Designing a nanobody against a phytocyanin domain

The surface this binder covers is a patch of loops and adjoining helix on a phytocyanin domain-containing protein from the BOP clade of grasses. The binder is a 118-residue nanobody, whose framework carries the variable loops CDR1, CDR2 and CDR3. All structures and binding effects here are model predictions, so experiments might show something different.

Target sequence: MWRCLCMSMLFKYSPSAHNVVAVNAAGYKSCSAPRGAKVYKSGSDRVTLARGTNYFICSFPGHCQAGMKIAVTAA

Starting nanobody: QVQLQESGGGLVQAGGSLRLSCAASGTLFGILLMGWYRQAPGKEREFVATILSSGRTYYADSVKGRFTISRDNAKNTVYLQMNSLKPEDTAVYYCAVVDRGRPGDPYWGQGTQVTVSS

This is the structural model for those sequences.
Amino acid sequence: MWRCLCMSMLFKYSPSAHNVVAVNAAGYKSCSAPRGAKVYKSGSDRVTLARGTNYFICSFPGHCQAGMKIAVTAA
Amino acid sequence: QVQLQESGGGLVQAGGSLRLSCAASGTLFGILLMGWYRQAPGKEREFVATILSSGRTYYADSVKGRFTISRDNAKNTVYLQMNSLKPEDTAVYYCAVVDRGRPGDPYWGQGTQVTVSS
């Protein structure tokens, strides 16, 4: 049986204006990151997805609230 | 095809005020937010203030109570009123516009120098 843990997503963005923060469903809804959340900030980040829905926001002030967030489901 | 025109920078004594303006022109599909960032020599570019299309505003802690961001939607223009300026506010100030056509890659202005003398 093959596991889907090798699935990944490439985030490309301007690192001077954005980041990528892995959050849970509550953090996605509220645009808040829990303490110790994984932060990507290189501008070109390959992120391994867990099974189920993975949530990411931009934590720059106002960005998540303006829609800079994504939910991705991996099987 | 999008141009940002910044103005209002200069030299000012500590305690003084400046007003920055940034006008966006060209092909825009819907501005999500407009904001100001700054970069002092040898430092990373840092967030100063942002205003969303809803009018909601956000400020860096270091400028709260002293700086006010505002916008004129008819002119696609964002302003930064900077009061009670301190020497640590010295930096190149950059306007940024996030448009729904490319939200991962904001448009940036050329920067305007603000120098606060003690």
């Amino acid at each position: 049986m093959w596991r889907c843990l090798c699935m990944s997503m490439l985030f490309k963005y301007s690192p001077s204006a954005h980041n990528v923060v892995a959050v849970n469903a509550a953090g996605y809804k509220s645009c808040s990151a829990p303490r110790g959340a994984k932060v990507y900030k290189s501008g070109s980040d390959r992120v391994t997805l867990a099974r189920g829905t993975n949530y990411f926001i931009c934590s720059f002030p106002g960005h998540c609230q303006a829609g800079m967030k994504i939910a991705v489901t991996a099987a | 095809q999008v141009q940002l025109q910044e103005s209002g920078g200069g030299l000012v004594q500590a305690g003084g005020s400046l007003r920055l303006s940034c006008a966006a022109s060209g092909t825009l599909f819907g501005i999500l937010l407009m904001g100001w960032y700054r970069q002092a020599p040898g430092k990373e570019r840092e967030f100063v203030a942002t205003i969303l299309s809803s009018g909601r505003t956000y400020y860096a802690d270091s400028v709260k109570g002293r700086f006010t961001i505002s916008r004129d939607n008819a002119k696609n223009t964002v302003y930064l009123q900077m009061n009670s300026l301190k020497p640590e506010d010295t930096a190149v100030y950059y306007c940024a516009v996030v448009d729904r056509g490319r939200p991962g890659d904001p448009y940036w202005g050329q920067g305007t120098q603000v120098t606060v003398s003690s």

Numbering is sequential along each chain, not by an antibody scheme. Every mutation is in the binder, and each candidate is built on and compared with the current lead, the best design so far.

Is the candidate with p.Tyr58Thr in CDR2 and p.Gly104His in CDR3 a better binder than the starting design?

Result: No, it is predicted to be poorer. One mutation removes an aromatic ring and the other adds bulk at a flexible glycine. Neither design can be placed reliably on the target, so contacts cannot explain the loss.

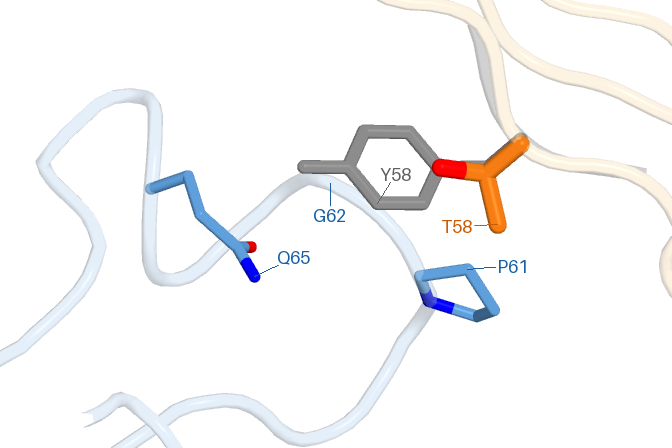
Binder mutation p.Tyr58Thr is shown with target Pro61, Gly62 and Gln65, with the old side chain gray, the new one orange and target residues blue. Only one of the repeated predictions is pictured each time, with dashes for its possible hydrogen bonds; the discussion ignores those that don't recur across predictions.

Do p.Leu52Ile in CDR2 and p.Gly104Pro leave affinity intact?

Result: Yes, predicted affinity is about the same. Isoleucine moves a branch closer to the backbone and proline stiffens the loop, but the binding arrangement remains uncertain. The starting design stays the current lead.

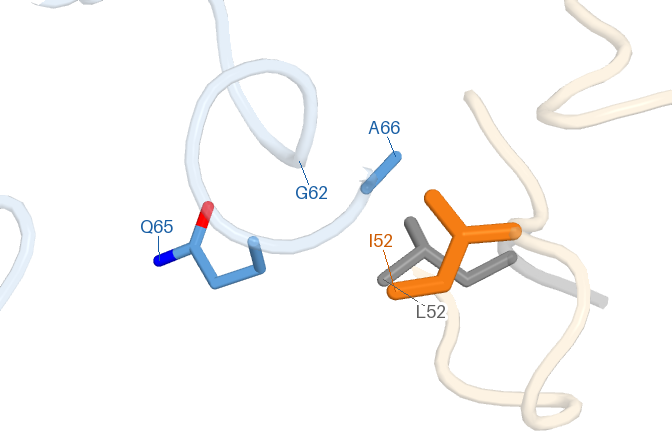
Mutation p.Leu52Ile is shown with target Gly62, Gln65 and Ala66.

Is p.Leu52Ile combined with p.Pro106Met in CDR3 affinity-enhancing, affinity-reducing or neutral?

Result: Strongly affinity-enhancing in the model, and this becomes the current lead. A credible complex now emerges, with binder Ile52 against target Gly62, Gln65 and Ala66, and binder Met106 on target Ala17. Nonpolar side chains plausibly suit these small, mostly nonpolar partners, although neither mutation is tested alone.

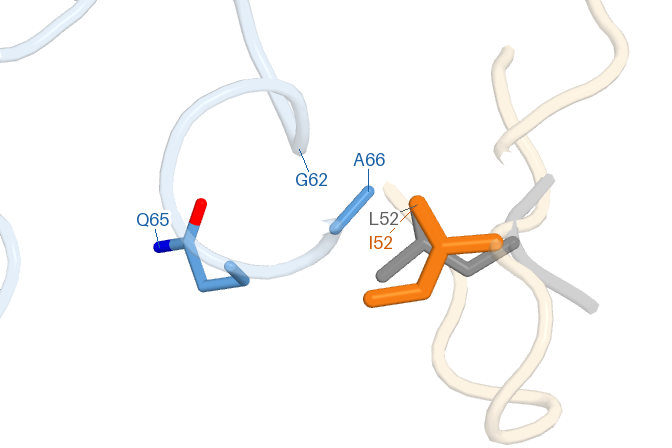
Mutation p.Leu52Ile appears beside target Gly62, Gln65 and Ala66.

Is complex formation favoured or disfavoured by p.Asp105Asn in CDR3?

Result: Neither; predicted formation is essentially unaffected. Binder Asp105 rests against target Ser14, while asparagine only grazes target Ser14 and His18. The negative charge seems dispensable at this stage, though the current lead keeps aspartate.

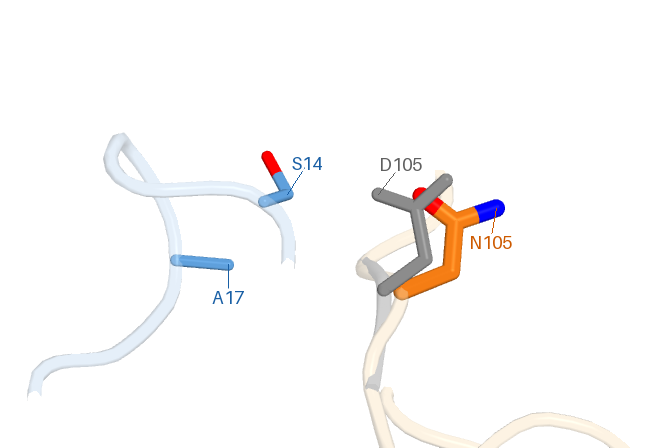
Mutation p.Asp105Asn is shown with target Ser14 and Ala17.

Is the p.Tyr58Trp candidate a better binder than the current lead?

Result: Yes, it is predicted to bind better and is carried forward. Like tyrosine, tryptophan lies against target Pro61, Gly62 and Gln65, and its broader ring may cover them more fully. Elsewhere, binder Leu33 gains contact with target Gly62, and binder Thr50 forms a hydrogen bond to the backbone of target Pro61.

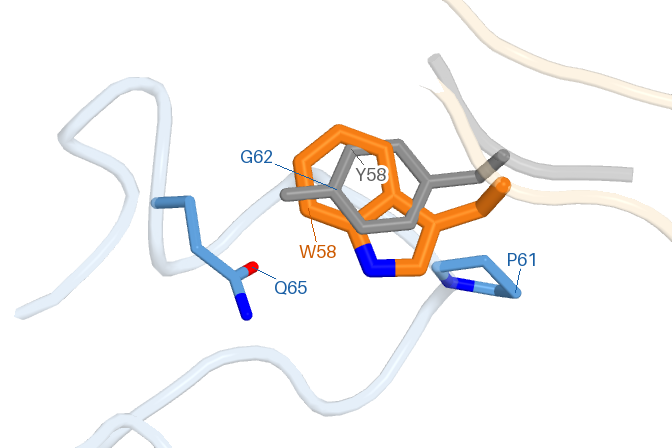
Mutation p.Tyr58Trp is shown with target Pro61, Gly62 and Gln65.

Does p.Trp58Ser leave affinity intact?

Result: No, predicted affinity drops. Serine only skims target Pro61 and Gly62 and no longer reaches Gln65. Binder Arg56 picks up contact with that glutamine, but apparently cannot make up for the missing ring.

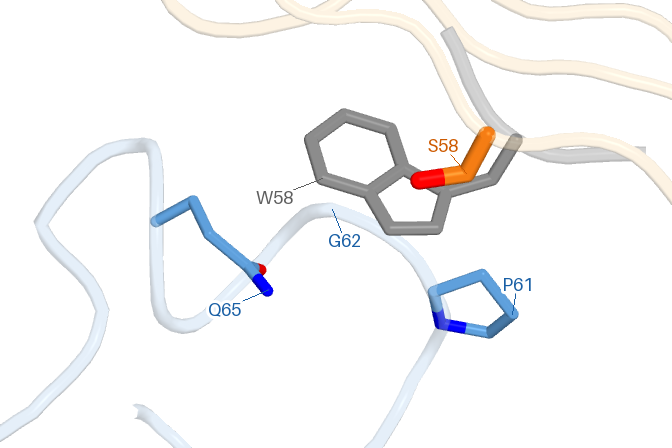
Mutation p.Trp58Ser appears beside target Pro61, Gly62 and Gln65.

Should p.Met106His be classed as affinity-enhancing, affinity-reducing or neutral?

Result: Affinity-reducing, by prediction. Both side chains sit against target Ala17, so the contacts do not explain the difference. Flexible, nonpolar methionine may suit alanine's methyl group better than a rigid, polar ring does.

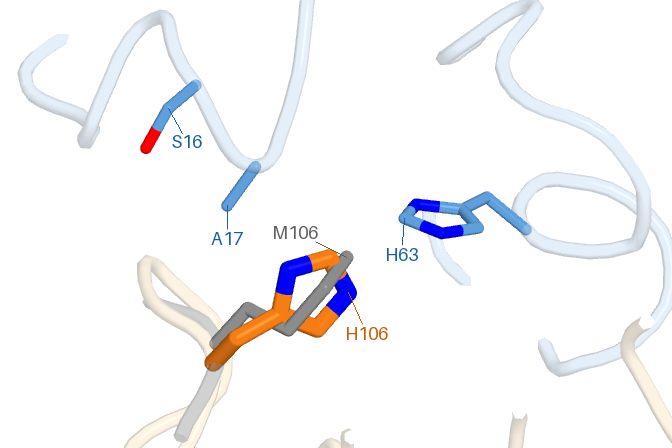
Mutation p.Met106His is shown with target Ser16, Ala17 and His63.

Is complex formation favoured or disfavoured by p.Leu32Phe in CDR1 with p.Thr50Gly in CDR2?

Result: Strongly disfavoured in the model. In the current lead, Leu32 lightly touches target Ala66 and Met68, and binder Thr50 bonds to the backbone of target Pro61. The candidate has no dependable binding arrangement. Crowding by phenylalanine, loss of threonine's hydroxyl, or both could be responsible.

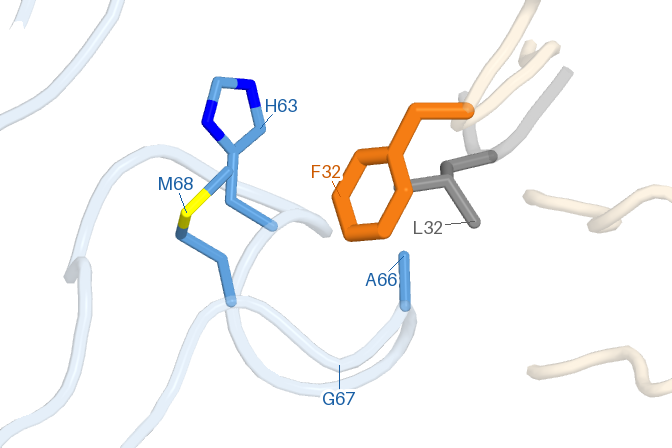
Mutation p.Leu32Phe is shown with target His63, Ala66, Gly67 and Met68.

Do p.Ser54Asp in CDR2 and p.Pro103Leu in CDR3 make a better binder?

Result: Yes, predicted binding improves, and both enter the current lead. Binder position 54 has no lasting target contact before or after, and position 103 keeps its backbone hydrogen bond to target His18. Binder Arg56 gains contact with target Gln65. The benefit may be indirect, perhaps through loop shape, and cannot be assigned to either mutation.

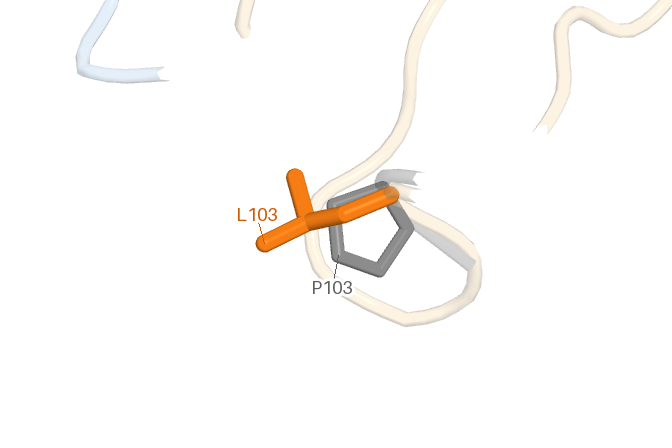
Mutation p.Pro103Leu is shown with no target residue near enough to be drawn.

Do p.Leu33Ile in CDR1 and p.Asp105Gln leave affinity intact?

Result: No, computed affinity drops. Binder Leu33 meets target Gly62, His63 and Met68, whereas isoleucine meets His63 and Ala66. Binder Asp105 by now hydrogen-bonds to target Ser14, but glutamine only brushes Ser14, Ala17 and His18. The bond from binder Thr50 also disappears, and binder Leu103 replaces Val98 against target Met68. Either mutation could contribute.

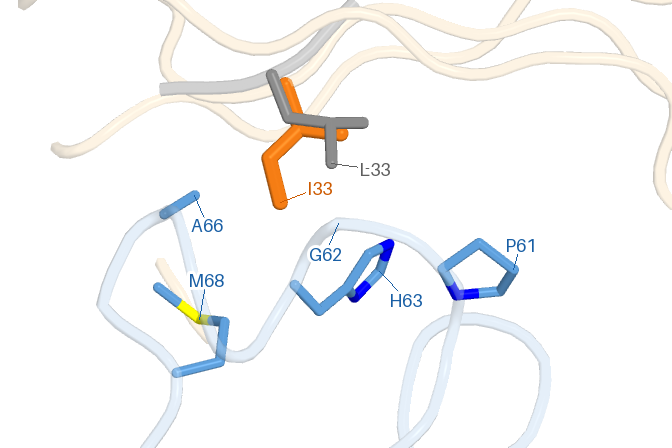
Mutation p.Leu33Ile is shown with target Pro61, Gly62, His63, Ala66 and Met68.

Is p.Asp105Gln with p.Met106Val affinity-enhancing, affinity-reducing or neutral?

Result: Strongly affinity-reducing, by prediction. Glutamine again loses the hydrogen bond to target Ser14. Where methionine contacts target Ala17, valine contacts Ser14, Ala17 and His18 and makes a backbone hydrogen bond to Ser14. Binder Trp108 also reaches target Ala17. These added contacts do not rescue the candidate, and the size of the loss is unexplained.

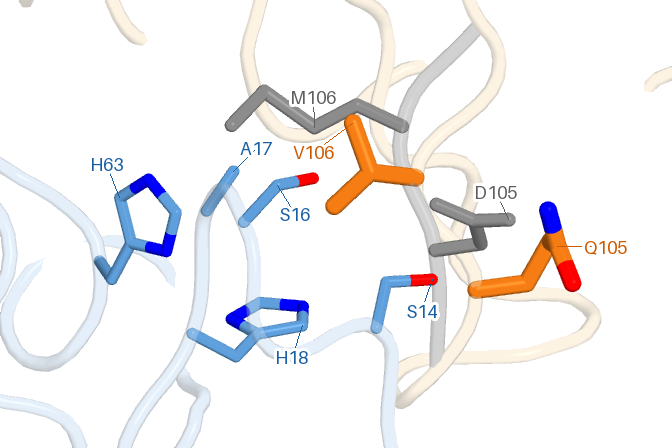
Mutations p.Met106Val and p.Asp105Gln are shown with target Ser14, Ser16, Ala17, His18 and His63.

Is complex formation favoured or disfavoured by the CDR1 pair p.Phe29Ser and p.Leu33Ile?

Result: Disfavoured in the model. Neither residue at binder position 29 steadily touches the target. Isoleucine again trades target Gly62 for Ala66, and binder Thr50 and Asp105 lose their hydrogen bonds, although binder Leu103 gains target Met68. The recurring pattern suggests that branching next to the backbone fits poorly at position 33, but p.Leu33Ile is not isolated.

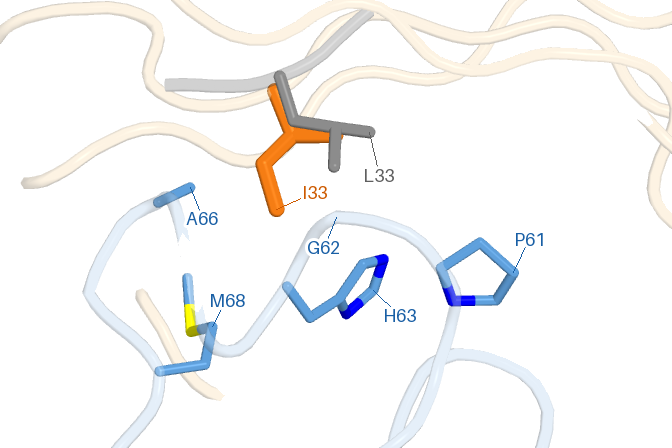
Mutation p.Leu33Ile appears beside target Pro61, Gly62, His63, Ala66 and Met68.

Does the candidate with p.Phe29Ser and p.Met106Val bind better than the current lead?

Result: No, it is predicted to be poorer. Binder position 29 still makes no steady contact, while valine keeps target Ala17 and adds His18. However, binder Thr50 loses its bond to target Pro61, and binder Asp105 no longer sits snugly against target Ser14. Valine may fit less well, or removing phenylalanine may unsettle CDR1.

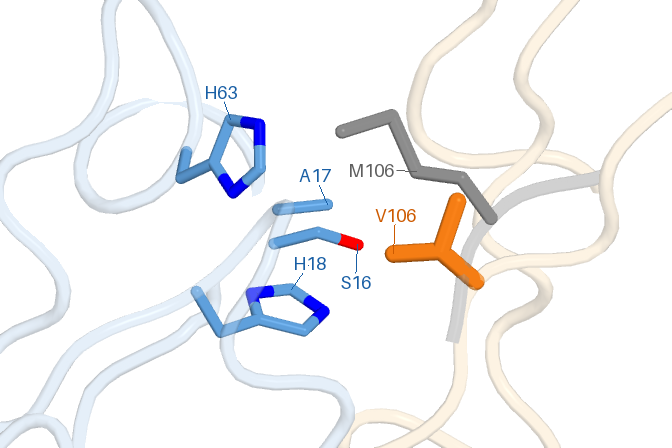
Mutation p.Met106Val is shown with target Ser16, Ala17, His18 and His63.

Do the reversions p.Trp58Tyr and p.Leu103Pro leave affinity intact?

Result: No, predicted affinity drops. Both positions keep their target partners, but binder Leu33 loses target Gly62, binder Asp105 loses its bond to target Ser14, and binder Thr50 touches target Pro61 without bonding. The changes at positions 33 and 50 reverse those seen with p.Tyr58Trp, suggesting that tryptophan helps seat these residues.

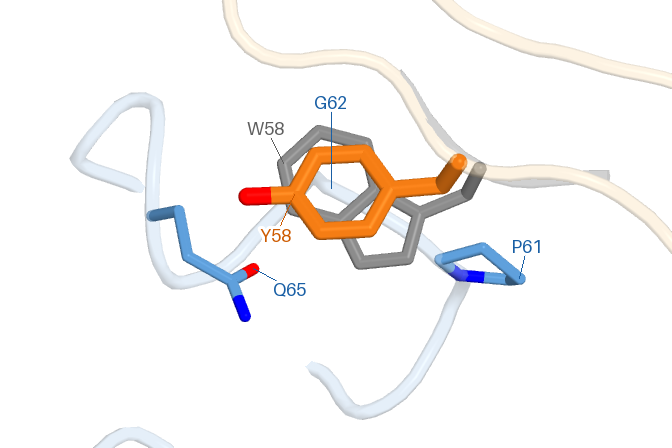
Mutation p.Trp58Tyr is shown with target Pro61, Gly62 and Gln65.

Is p.Leu33Asn with p.Arg56Phe in CDR2 affinity-enhancing, affinity-reducing or neutral?

Result: Strongly affinity-reducing in the model. The current lead sets Leu33 against target Gly62, His63 and Met68, and its Arg56 against target Gln65, whereas the candidate cannot be placed with confidence. Burying polar asparagine could be costly, though replacing arginine may matter too.

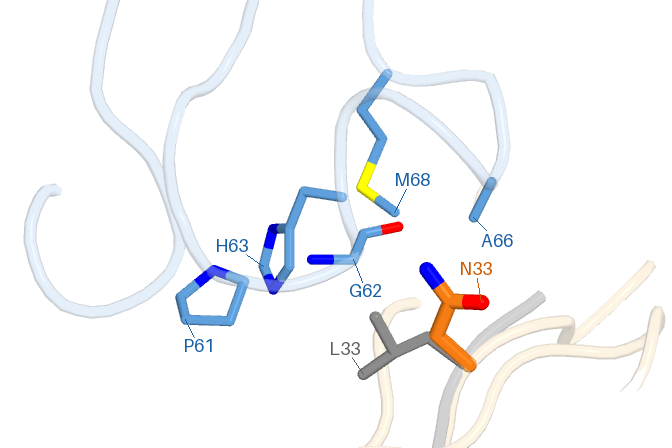
Mutation p.Leu33Asn is overlaid on the earlier design's pose, with target Pro61, Gly62, His63, Ala66 and Met68.

Is complex formation favoured or disfavoured by p.Asp105Gln alone?

Result: Disfavoured, by prediction. Aspartate touches and hydrogen-bonds to target Ser14, while glutamine holds no steady contact. Since uncharged asparagine is tolerated in an earlier lead, extra length seems a likelier cause than lost charge.

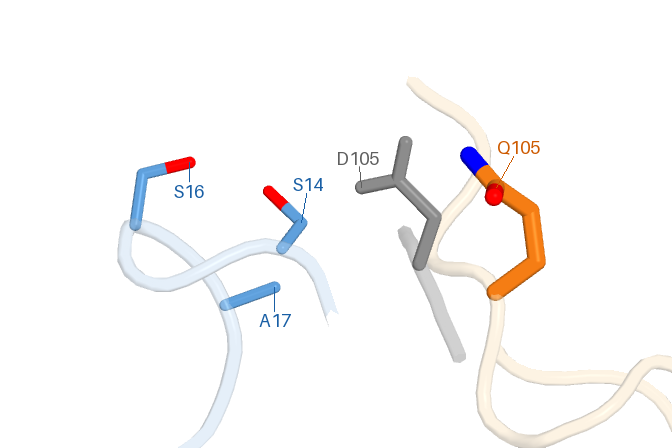
Mutation p.Asp105Gln is shown with target Ser14, Ser16 and Ala17.

Does the CDR3 pair p.Val98Arg and p.Met106Thr make a better binder?

Result: No, it is predicted to be far poorer. Arginine keeps valine's contact with target Met68, and threonine exchanges contact with target Ala17 for a hydrogen bond to His18. The binder shifts, bringing its Tyr37 and Trp108 onto target Ala17. Its Leu33 loses target Gly62, and its Leu103 and Gly104 lose their backbone bonds to target His18 and Ser14, respectively. Added polarity at either site, or arginine's bulk, may drive the shift.

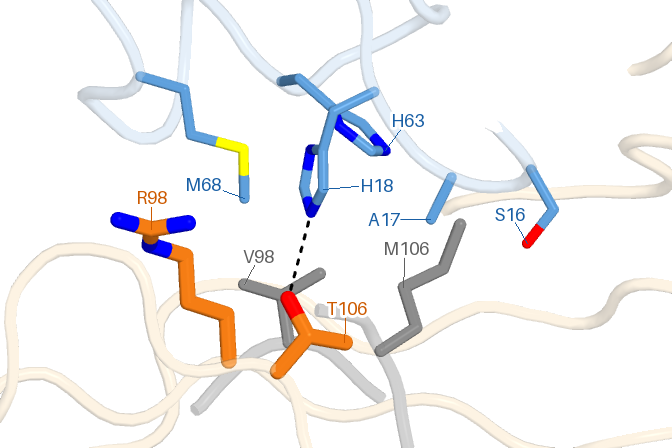
Mutations p.Met106Thr and p.Val98Arg are shown with target Ser16, Ala17, His18, His63 and Met68.

Does p.Leu103Met leave affinity intact?

Result: Yes, predicted affinity is about the same, and the current lead keeps leucine. The backbone hydrogen bond to target His18 persists, and methionine's added contact with target Met68 brings no evident benefit.

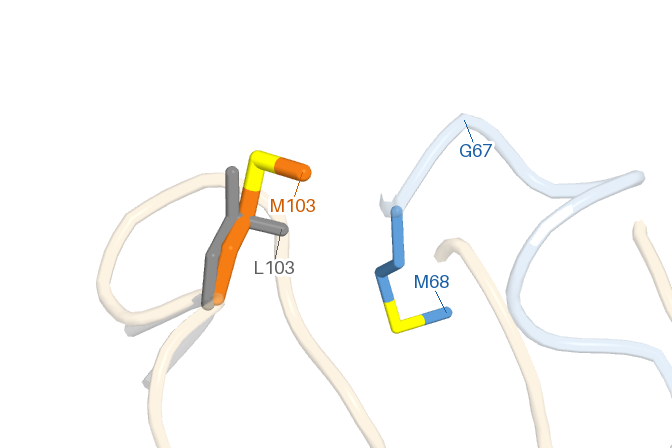
Mutation p.Leu103Met is shown with target Gly67 and Met68.

The best design overall carries p.Leu52Ile, p.Ser54Asp, p.Tyr58Trp, p.Pro103Leu and p.Pro106Met. It is predicted to bind far better than the start, with moderate confidence in the modelled interface.

Final nanobody: QVQLQESGGGLVQAGGSLRLSCAASGTLFGILLMGWYRQAPGKEREFVATIISDGRTWYADSVKGRFTISRDNAKNTVYLQMNSLKPEDTAVYYCAVVDRGRLGDMYWGQGTQVTVSS

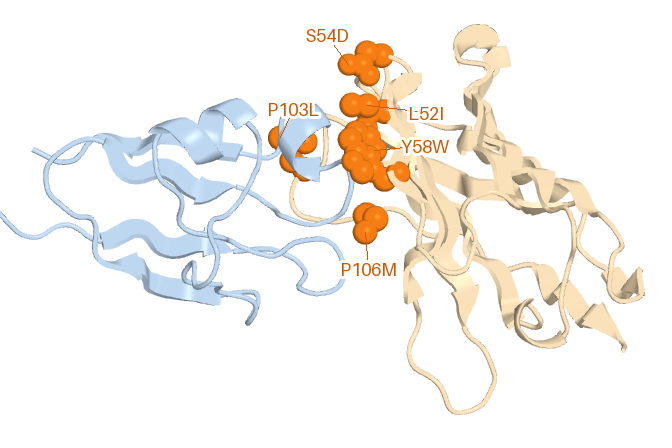
The whole final complex is shown with the target pale blue, the binder pale orange and side chains that differ from the start as orange spheres.

The predictions favour largely nonpolar cover over the target stretch from Pro61 to Met68. Binder position 58 prefers a broad aromatic ring, with tryptophan ahead of tyrosine and serine. Binder Leu33, Ile52 and Val98 supply aliphatic contacts, framework Phe47 rests on target Pro61, and binder Arg56 lies against target Gln65. Binder Thr50 adds a hydrogen bond to the target backbone.

At the target loop from Ser14 to His18, the predictions favour backbone hydrogen bonds from binder positions 103 and 104, with leucine or methionine at 103, a short polar side chain at 105 and methionine at 106. They argue against serine at 58, glutamine at 105 and histidine at 106. On the weaker evidence of paired mutations, they also discourage replacing binder Leu33, Thr50 or Val98, or putting valine or threonine at 106.